A binder at this site on a putative polyhydroxyalkanoic acid system protein from Candidatus Accumulibacter must cover a set of strands where acidic side chains lie among valines, small polar residues and a few bases. Covering such a surface strips water from its charged groups, a cost that new interactions have to repay.

Target sequence: MSDISIRRQHGKTRAEARASAEHMASELQDEFDLDYVWDGDVMTFKRPGIVGELVLDKQEVTLDISLGLMLFALKPTIEREAHRFFDENFPA

Starting nanobody (VHH): DVQLQASGGGSVQAGGSLRLSCVASQNVSSFKTVGWYRQVPGSQRERVALIRNDRPLYAGSVEGRFTISRDNAKNSIYLQMNNLKPEDSAVYYCRAMGDDVYWGQGTQVTVSS

In silico complex, binder last:
Amino acid sequence: MSDISIRRQHGKTRAEARASAEHMASELQDEFDLDYVWDGDVMTFKRPGIVGELVLDKQEVTLDISLGLMLFALKPTIEREAHRFFDENFPA
Amino acid sequence: DVQLQASGGGSVQAGGSLRLSCVASQNVSSFKTVGWYRQVPGSQRERVALIRNDRPLYAGSVEGRFTISRDNAKNSIYLQMNNLKPEDSAVYYCRAMGDDVYWGQGTQVTVSS
């Protein structure tokens, strides 16, 4: 079970969804020093204490985040920030 | 230290079946996501199937032909591949995500026409 799980219908083409995910990843890298890599339609991102993955599917995008012990107390704050970035790049 | 050992690859004629296995050095139920990826030389590695919160997600090219499963008692992840096509030829890698991301070493699948 992931610590934070966000799932959304995106209504975008594959190319548009990829572009939105790249924009979000760039913001996360710039603001939080998160490294990311793609393996097909799955983006993995991490820094010490945070491991996450974003999966682009046909009409759905999902984001799962696993938090280390040191950051678990900040889960509500991290979850709020994850929702903010997700909403900005994959608006309902 | 998590280790994933993939096996079960081989050569098969089109229309045939193979079952890939991946044995983990720790309980596979502790991972958030488990799955299989494949890579053809010169291409990006791509998702074949994942299990996420006990729900499978398949790439469109394999849906209806491949089945991913997890056996927690055996610390194993499986990929049943039916109705194989030459375009399924690749190195198949198992992957697990928990406190980090872990990859197996891969097993070659070759499908001849």
């Amino acid at each position: 079970m992931s610590d934070i799980s966000i799932r959304r219908q995106h209504g975008k083409t594959r190319a548009e969804a990829r572009a939105s995910a790249e924009h979000m990843a760039s913001e996360l890298q710039d603001e939080f020093d998160l490294d990311y890599v793609w393996d097909g339609d799955v983006m993995t991102f991490k820094r010490p204490g945070i491991v996450g993955e974003l999966v682009l599917d046909k009409q759905e995008v999902t984001l799962d985040i696993s938090l280390g012990l040191m950051l678990f107390a900040l889960k509500p704050t991290i979850e709020r920030e994850a929702h903010r970035f997700f909403d900005e790049n994959f608006p309902a | 230290d998590v280790q994933l050992q993939a096996s079960g690859g081989g050569s098969v004629q089109a229309g045939g079946s193979l079952r890939l296995s991946c044995v983990a050095s720790q309980n596979v139920s502790s991972f958030k996501t488990v799955g299989w990826y494949r890579q053809v030389p010169g291409s990006q590695r791509e998702r074949v199937a994942l299990i996420r919160n006990d729900r499978p997600l398949y790439a469109g090219s394999v849906e209806g032909r491949f089945t991913i499963s997890r056996d927690n008692a055996k610390n194993s992840i499986y990929l049943q591949m039916n109705n194989l096509k030459p375009e399924d030829s690749a190195v198949y890698y198992c992957r697990a995500m928990g406190d980090d991301v872990y990859w197996g070493q891969g097993t070659q699948v070759t499908v001849s026409s």

All structures and binding effects described here came from computational prediction, not laboratory testing. Residues are numbered sequentially along each chain, without an antibody numbering scheme. In each round, a script changed the template, the best design so far, and the variant was compared with it.

## Round 1

Changing the binder's Asn53 to His in CDR2 gave a better predicted binder. Asn had only grazed the target's Met1, Ser2, Ser5 and Asp64, whereas His hydrogen-bonded to Asp64. That bond plausibly outweighed the loss of packing between the binder's Lys32 and the target's Ser66. His53 was carried forward.

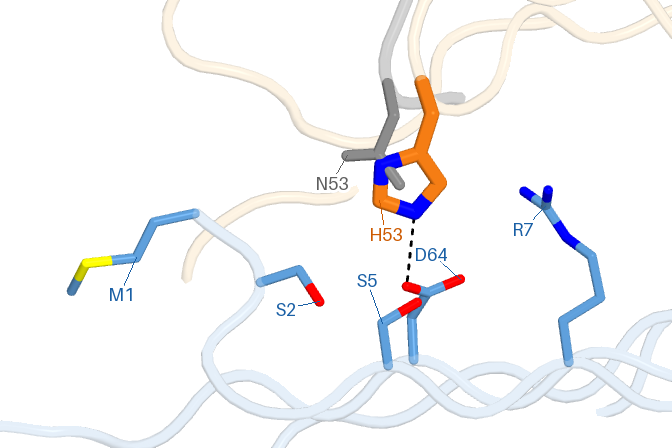
Asn53 (gray) to His (orange), with the target's Met1, Ser2, Ser5, Arg7 and Asp64 in blue. In every panel, a dashed line is a polar contact in that particular model; a bond that most other predictions lack is treated as absent in the text.

## Round 2

Ser30 to Trp, in the binder's CDR1, left the score about level. Neither side chain made steady contact with the target, so the large ring apparently had nothing to cover. A few contacts shifted elsewhere, and the template stayed.

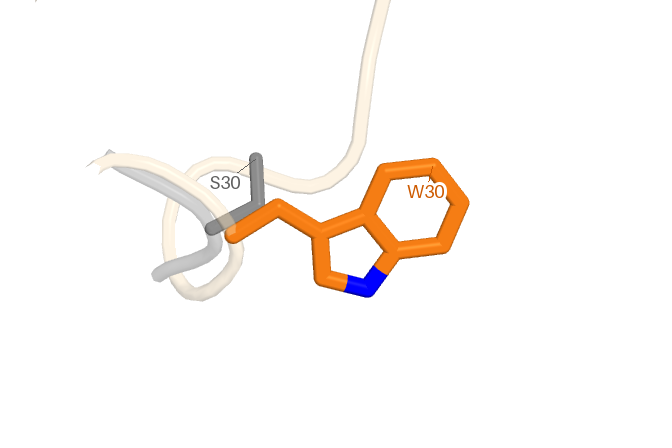
Ser30 to Trp, with no target residue close enough to draw.

## Round 3

Together, the binder changes Lys32 to Asp (CDR1), Arg52 to Ile (CDR2) and Met97 to Lys (CDR3) produced a far poorer predicted binder. The variant could not be placed reliably on the target.

In the template, Lys32 had rested on the target's Met1 and Ser2, Arg52 had formed salt bridges with its Glu53 and Asp64, and Met97 had packed against its Val51 and Glu53. An acid near acidic strands or a charge against valine could have been costly, but no single change could be blamed. All three were discarded.

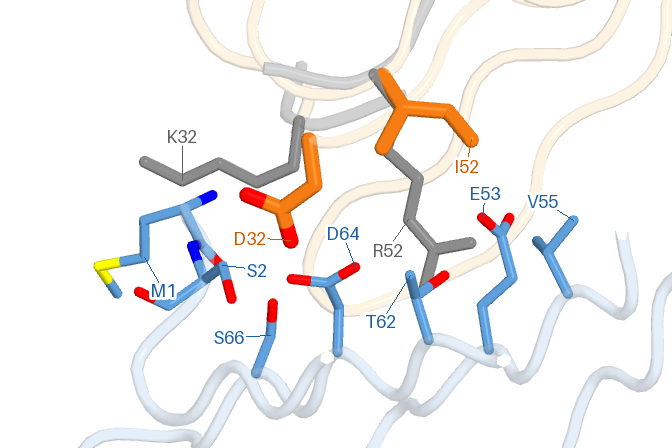
Arg52 to Ile and Lys32 to Asp, overlaid on the earlier pose near the target's Met1, Ser2, Glu53 and Asp64.

## Round 4

The variant with Arg52 to Leu in CDR2 was superior by the score. Arg had made salt bridges to the target's Glu53 and Asp64, along with hydrogen bonds and packing, while Leu simply lay against Thr62. However, the binder's Leu50, Arg55 and Leu57 gained packing on the target's Val55, Arg7 and Asp57, respectively. The shorter side chain may have let CDR2 settle closer, and the salt bridges appeared dispensable. Leu52 entered the template.

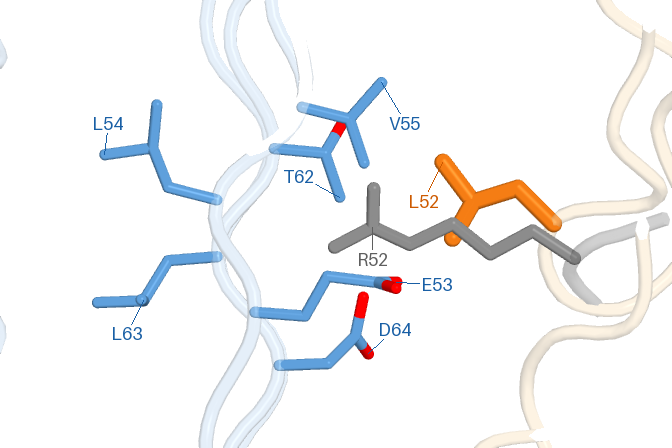
Arg52 to Leu beside the target's Glu53, Val55, Thr62 and Asp64.

## Round 5

Arg95 to Ala, in the binder's CDR3, was far inferior by the score. Arg had hydrogen-bonded to the target's Thr44 and formed a salt bridge with its Glu53, and without it no dependable pose emerged. A methyl group probably left a gap and deprived Glu53 of a polar partner. The template kept Arg95.

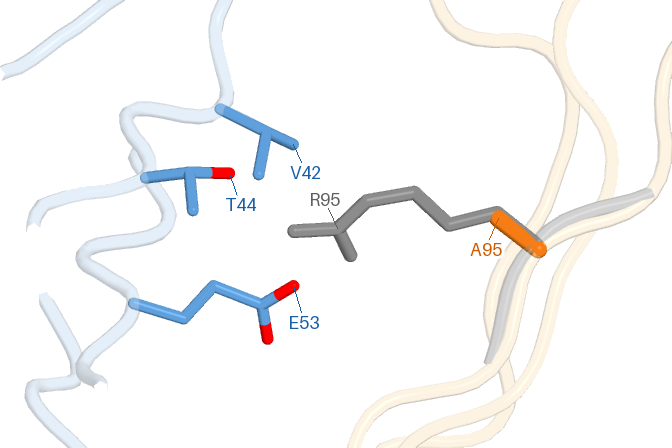
Arg95 to Ala, overlaid on the earlier pose beside the target's Val42, Thr44 and Glu53.

## Round 6

With Lys32 to Thr in CDR1, the nanobody became a better predicted binder. Lys had lain against the target's Met1 and Ser2, while Thr hydrogen-bonded to the Ser2 backbone and packed on Asp64. A compact hydroxyl side chain seemed to fit here better than a long, flexible one, although the binder's Leu50 lost contact with the target's Val55. Thr32 was retained.

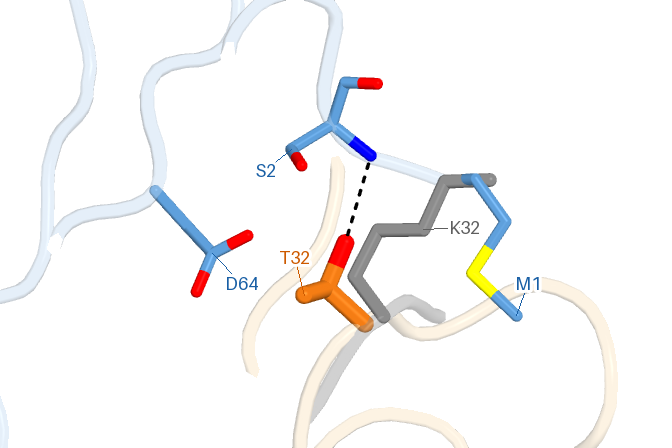
Lys32 to Thr near the target's Met1, Ser2 and Asp64.

## Round 7

Thr33 to Ser in CDR1 made an essentially equivalent predicted binder. Ser preserved the hydrogen bond to the target's Glu53 but lost the packing against it, and the binder's Leu50 again touched the target's Val55. The extra methyl of Thr apparently mattered little. Thr33 remained.

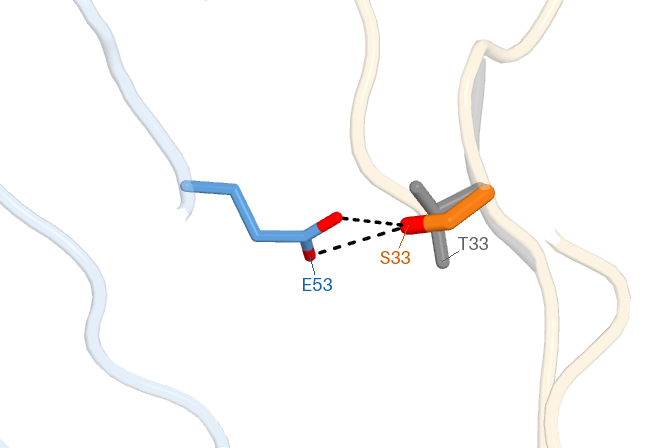
Thr33 to Ser beside the target's Glu53.

## Round 8

The combination of Leu52 to Asn in CDR2 with Arg95 to Tyr and Met97 to Phe in CDR3 was superior by the score. Asn52 exchanged packing on the target's Thr62 for a hydrogen bond to Asp64. Tyr95 gave up the Thr44 hydrogen bond and Glu53 salt bridge, instead hydrogen-bonding to Glu53 and packing against it. Phe97 covered the target's Val51, Gly52 and Glu53, as Met had, and also reached Asp64.

Elsewhere, the binder's Thr32 gained packing on the target's Ser2, and its framework Gln44 and Arg45 on the target's Asp39. Aromatic rings and neutral hydrogen-bond donors may have complemented the strands well, but their separate contributions were not isolated. All three changes were carried forward.

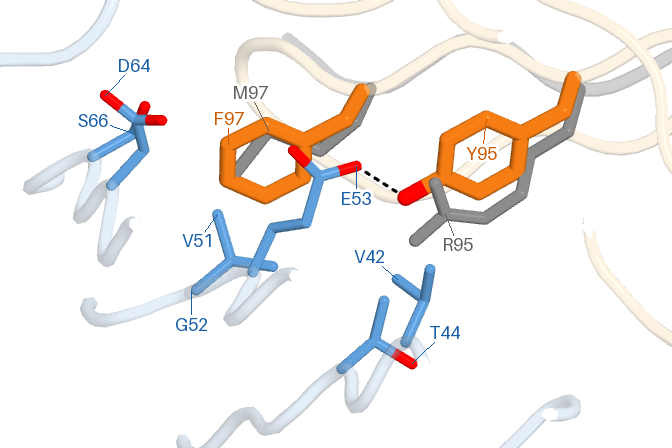
Met97 to Phe and Arg95 to Tyr over the target's Thr44, Val51, Gly52, Glu53 and Asp64.

## Round 9

Ser30 to Val in CDR1 was about equal to the template by the score. Both residues hydrogen-bonded to the target's Met1 through backbone atoms, which needed no particular side chain. The binder's Glu46 gained a contact with the target's Gly40, to no evident benefit. Val was not adopted.

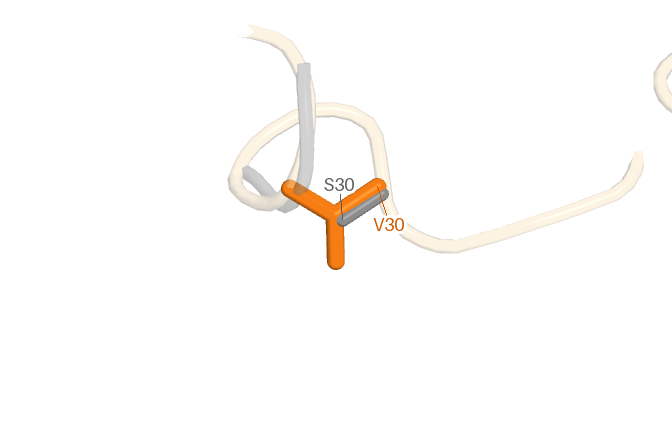
Ser30 to Val, with no target residue within drawing range.

## Round 10

Val101 to Lys in CDR3 yielded a poorer predicted binder. Lys kept the packing on the target's Thr44, added a hydrogen bond to it and formed a salt bridge with Asp39. Other packing also appeared, but the binder's Gln44 lost its hydrogen bond to the backbone of the target's Trp38, and both Gln44 and Arg45 stopped packing on Asp39. By reaching for that acid, Lys may have disturbed the framework's fit. Val101 stayed.

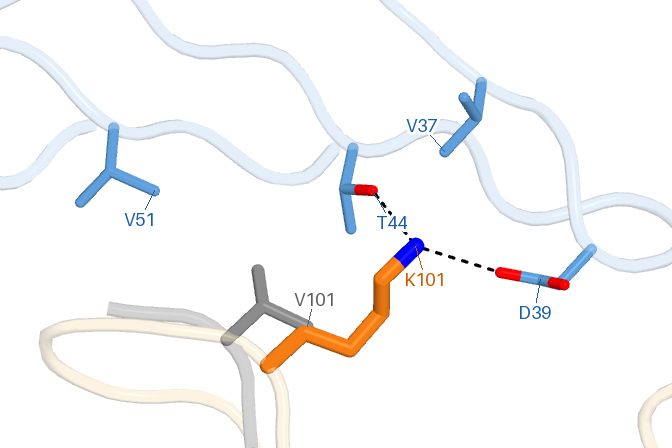
Val101 to Lys near the target's Val37, Asp39, Thr44 and Val51.

## Round 11

After His53 to Arg in CDR2, the score was roughly unchanged. His had hydrogen-bonded to the target's Ser5 and Asp64 and packed on the latter. Arg formed a salt bridge with Asp64, hydrogen-bonded to Ser2 and Ser5, and touched Met1. The costs of desolvating and ordering a long, charged side chain may have offset these additions. The template kept His53.

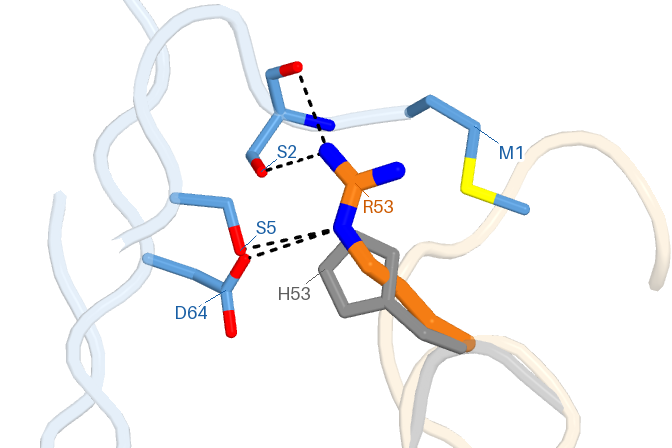
His53 to Arg among the target's Met1, Ser2, Ser5 and Asp64.

## Round 12

Asp100 to Glu in CDR3 gave a comparable predicted binder. Asp had formed a salt bridge with the target's Lys46, whereas the longer Glu only brushed Lys46 and Val51. The binder's Gln44 also lost packing on the target's Asp39. The salt bridge seemed to contribute little, and the template was unchanged.

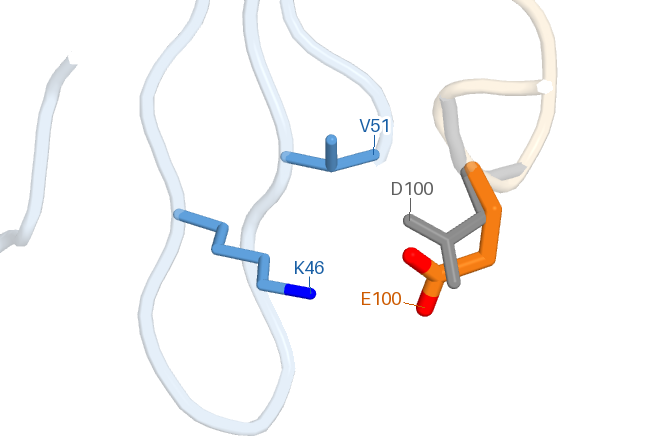
Asp100 to Glu near the target's Lys46 and Val51.

## Round 13

The variant carrying Asp100 to Asn was neither clearly superior nor inferior by the score. A neutral hydrogen bond to the target's Lys46 replaced the salt bridge, again suggesting that charge pairing mattered little here. Asp100 remained.

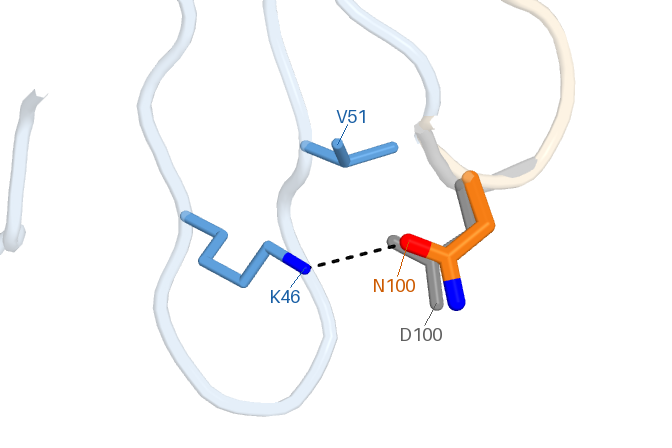
Asp100 to Asn beside the target's Lys46 and Val51.

## Round 14

Arg55 to Lys in CDR2 resulted in a similar predicted binder. Both bases paired with the target's Glu60 while sitting near the like charge of its Arg7. Packing on Arg7 disappeared, and the binder's Asn52 gained a hydrogen bond to it. The balance of charges was presumably much as before. Arg55 stayed.

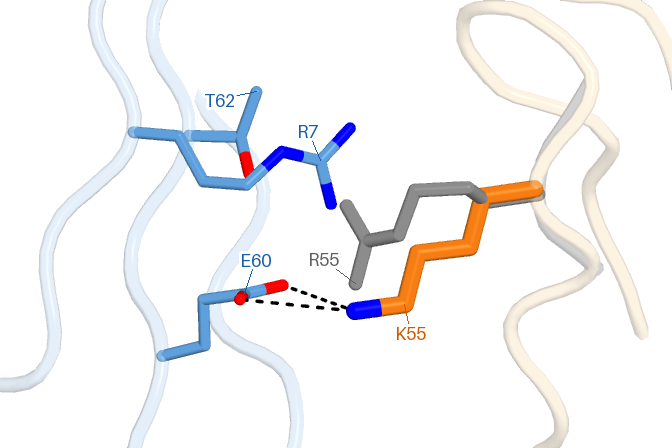
Arg55 to Lys near the target's Arg7, Glu60 and Thr62.

## Round 15

Ser30 to Leu in CDR1 made no appreciable difference to the score. The backbone hydrogen bond to the target's Met1 persisted, and the larger hydrophobic side chain found no partner. The template was retained.

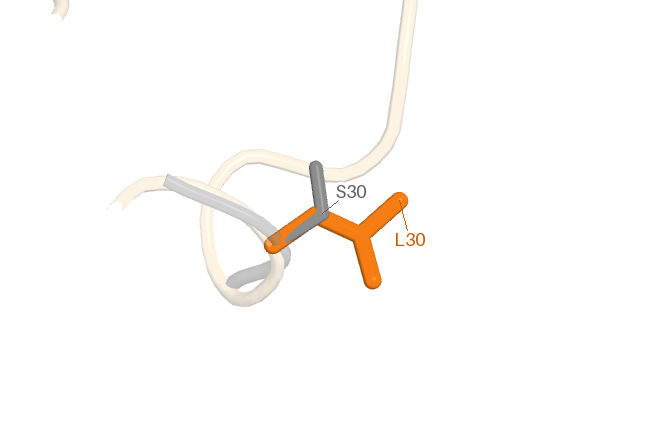
Ser30 to Leu, with no target residue near enough to show.

## Round 16

Ser30 to Gly produced a predicted binder on a par with the template. Even without a side chain, this binder position kept its backbone hydrogen bond to the target's Met1. Ser30 remained.

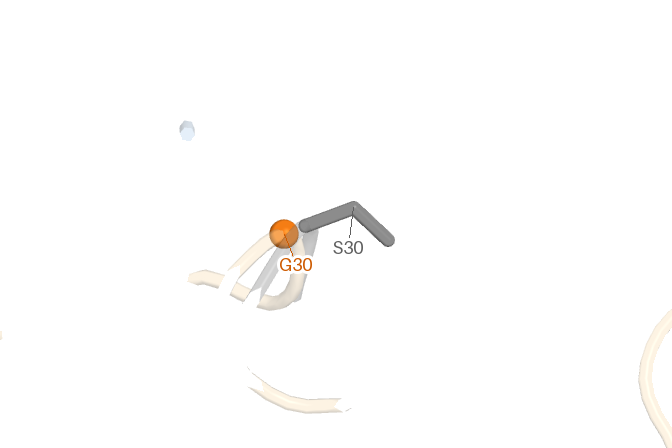
Ser30 to Gly, with no target residue close enough to appear.

## The final design and the target's preferences

The best design came from round 8 and differed from the start at Thr32, Asn52, His53, Tyr95 and Phe97. It was a far better predicted binder than the starting nanobody, with a confidently modelled interface.

Final sequence: DVQLQASGGGSVQAGGSLRLSCVASQNVSSFTTVGWYRQVPGSQRERVALINHDRPLYAGSVEGRFTISRDNAKNSIYLQMNNLKPEDSAVYYCYAFGDDVYWGQGTQVTVSS

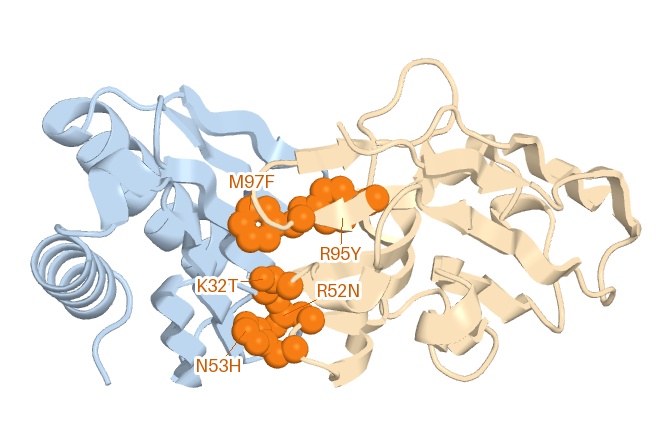
The final complex, with the target pale blue, the binder pale orange and side chains differing from the start as orange spheres.

The predictions favored surrounding the target's Glu53 and Asp64 with hydrogen bonds and close packing. On the binder, this meant a compact hydroxyl residue at 32, Thr or Ser at 33, a neutral residue smaller than Arg at 52, and His or Arg at 53. Position 95 appeared to need a large side chain able to hydrogen-bond to Glu53, with a hydrophobic neighbor at 97 covering the target's Val51 and Gly52. Asn52, Tyr95 and Phe97 were supported only as a set.

The binder's framework Tyr37, Gln44, Arg45, Arg47 and Trp103 were never varied, but covered the target's Trp38, Asp39, Gly40, Val42 and Asp57. Binder positions 30 and 100 tolerated every replacement tried, and 55 accepted either base. The predictions argued against Ala at 95, Lys in place of Val101, and the combination of Asp32, Ile52 and Lys97. Despite the site's many acids, they favored a close fit over additional salt bridges.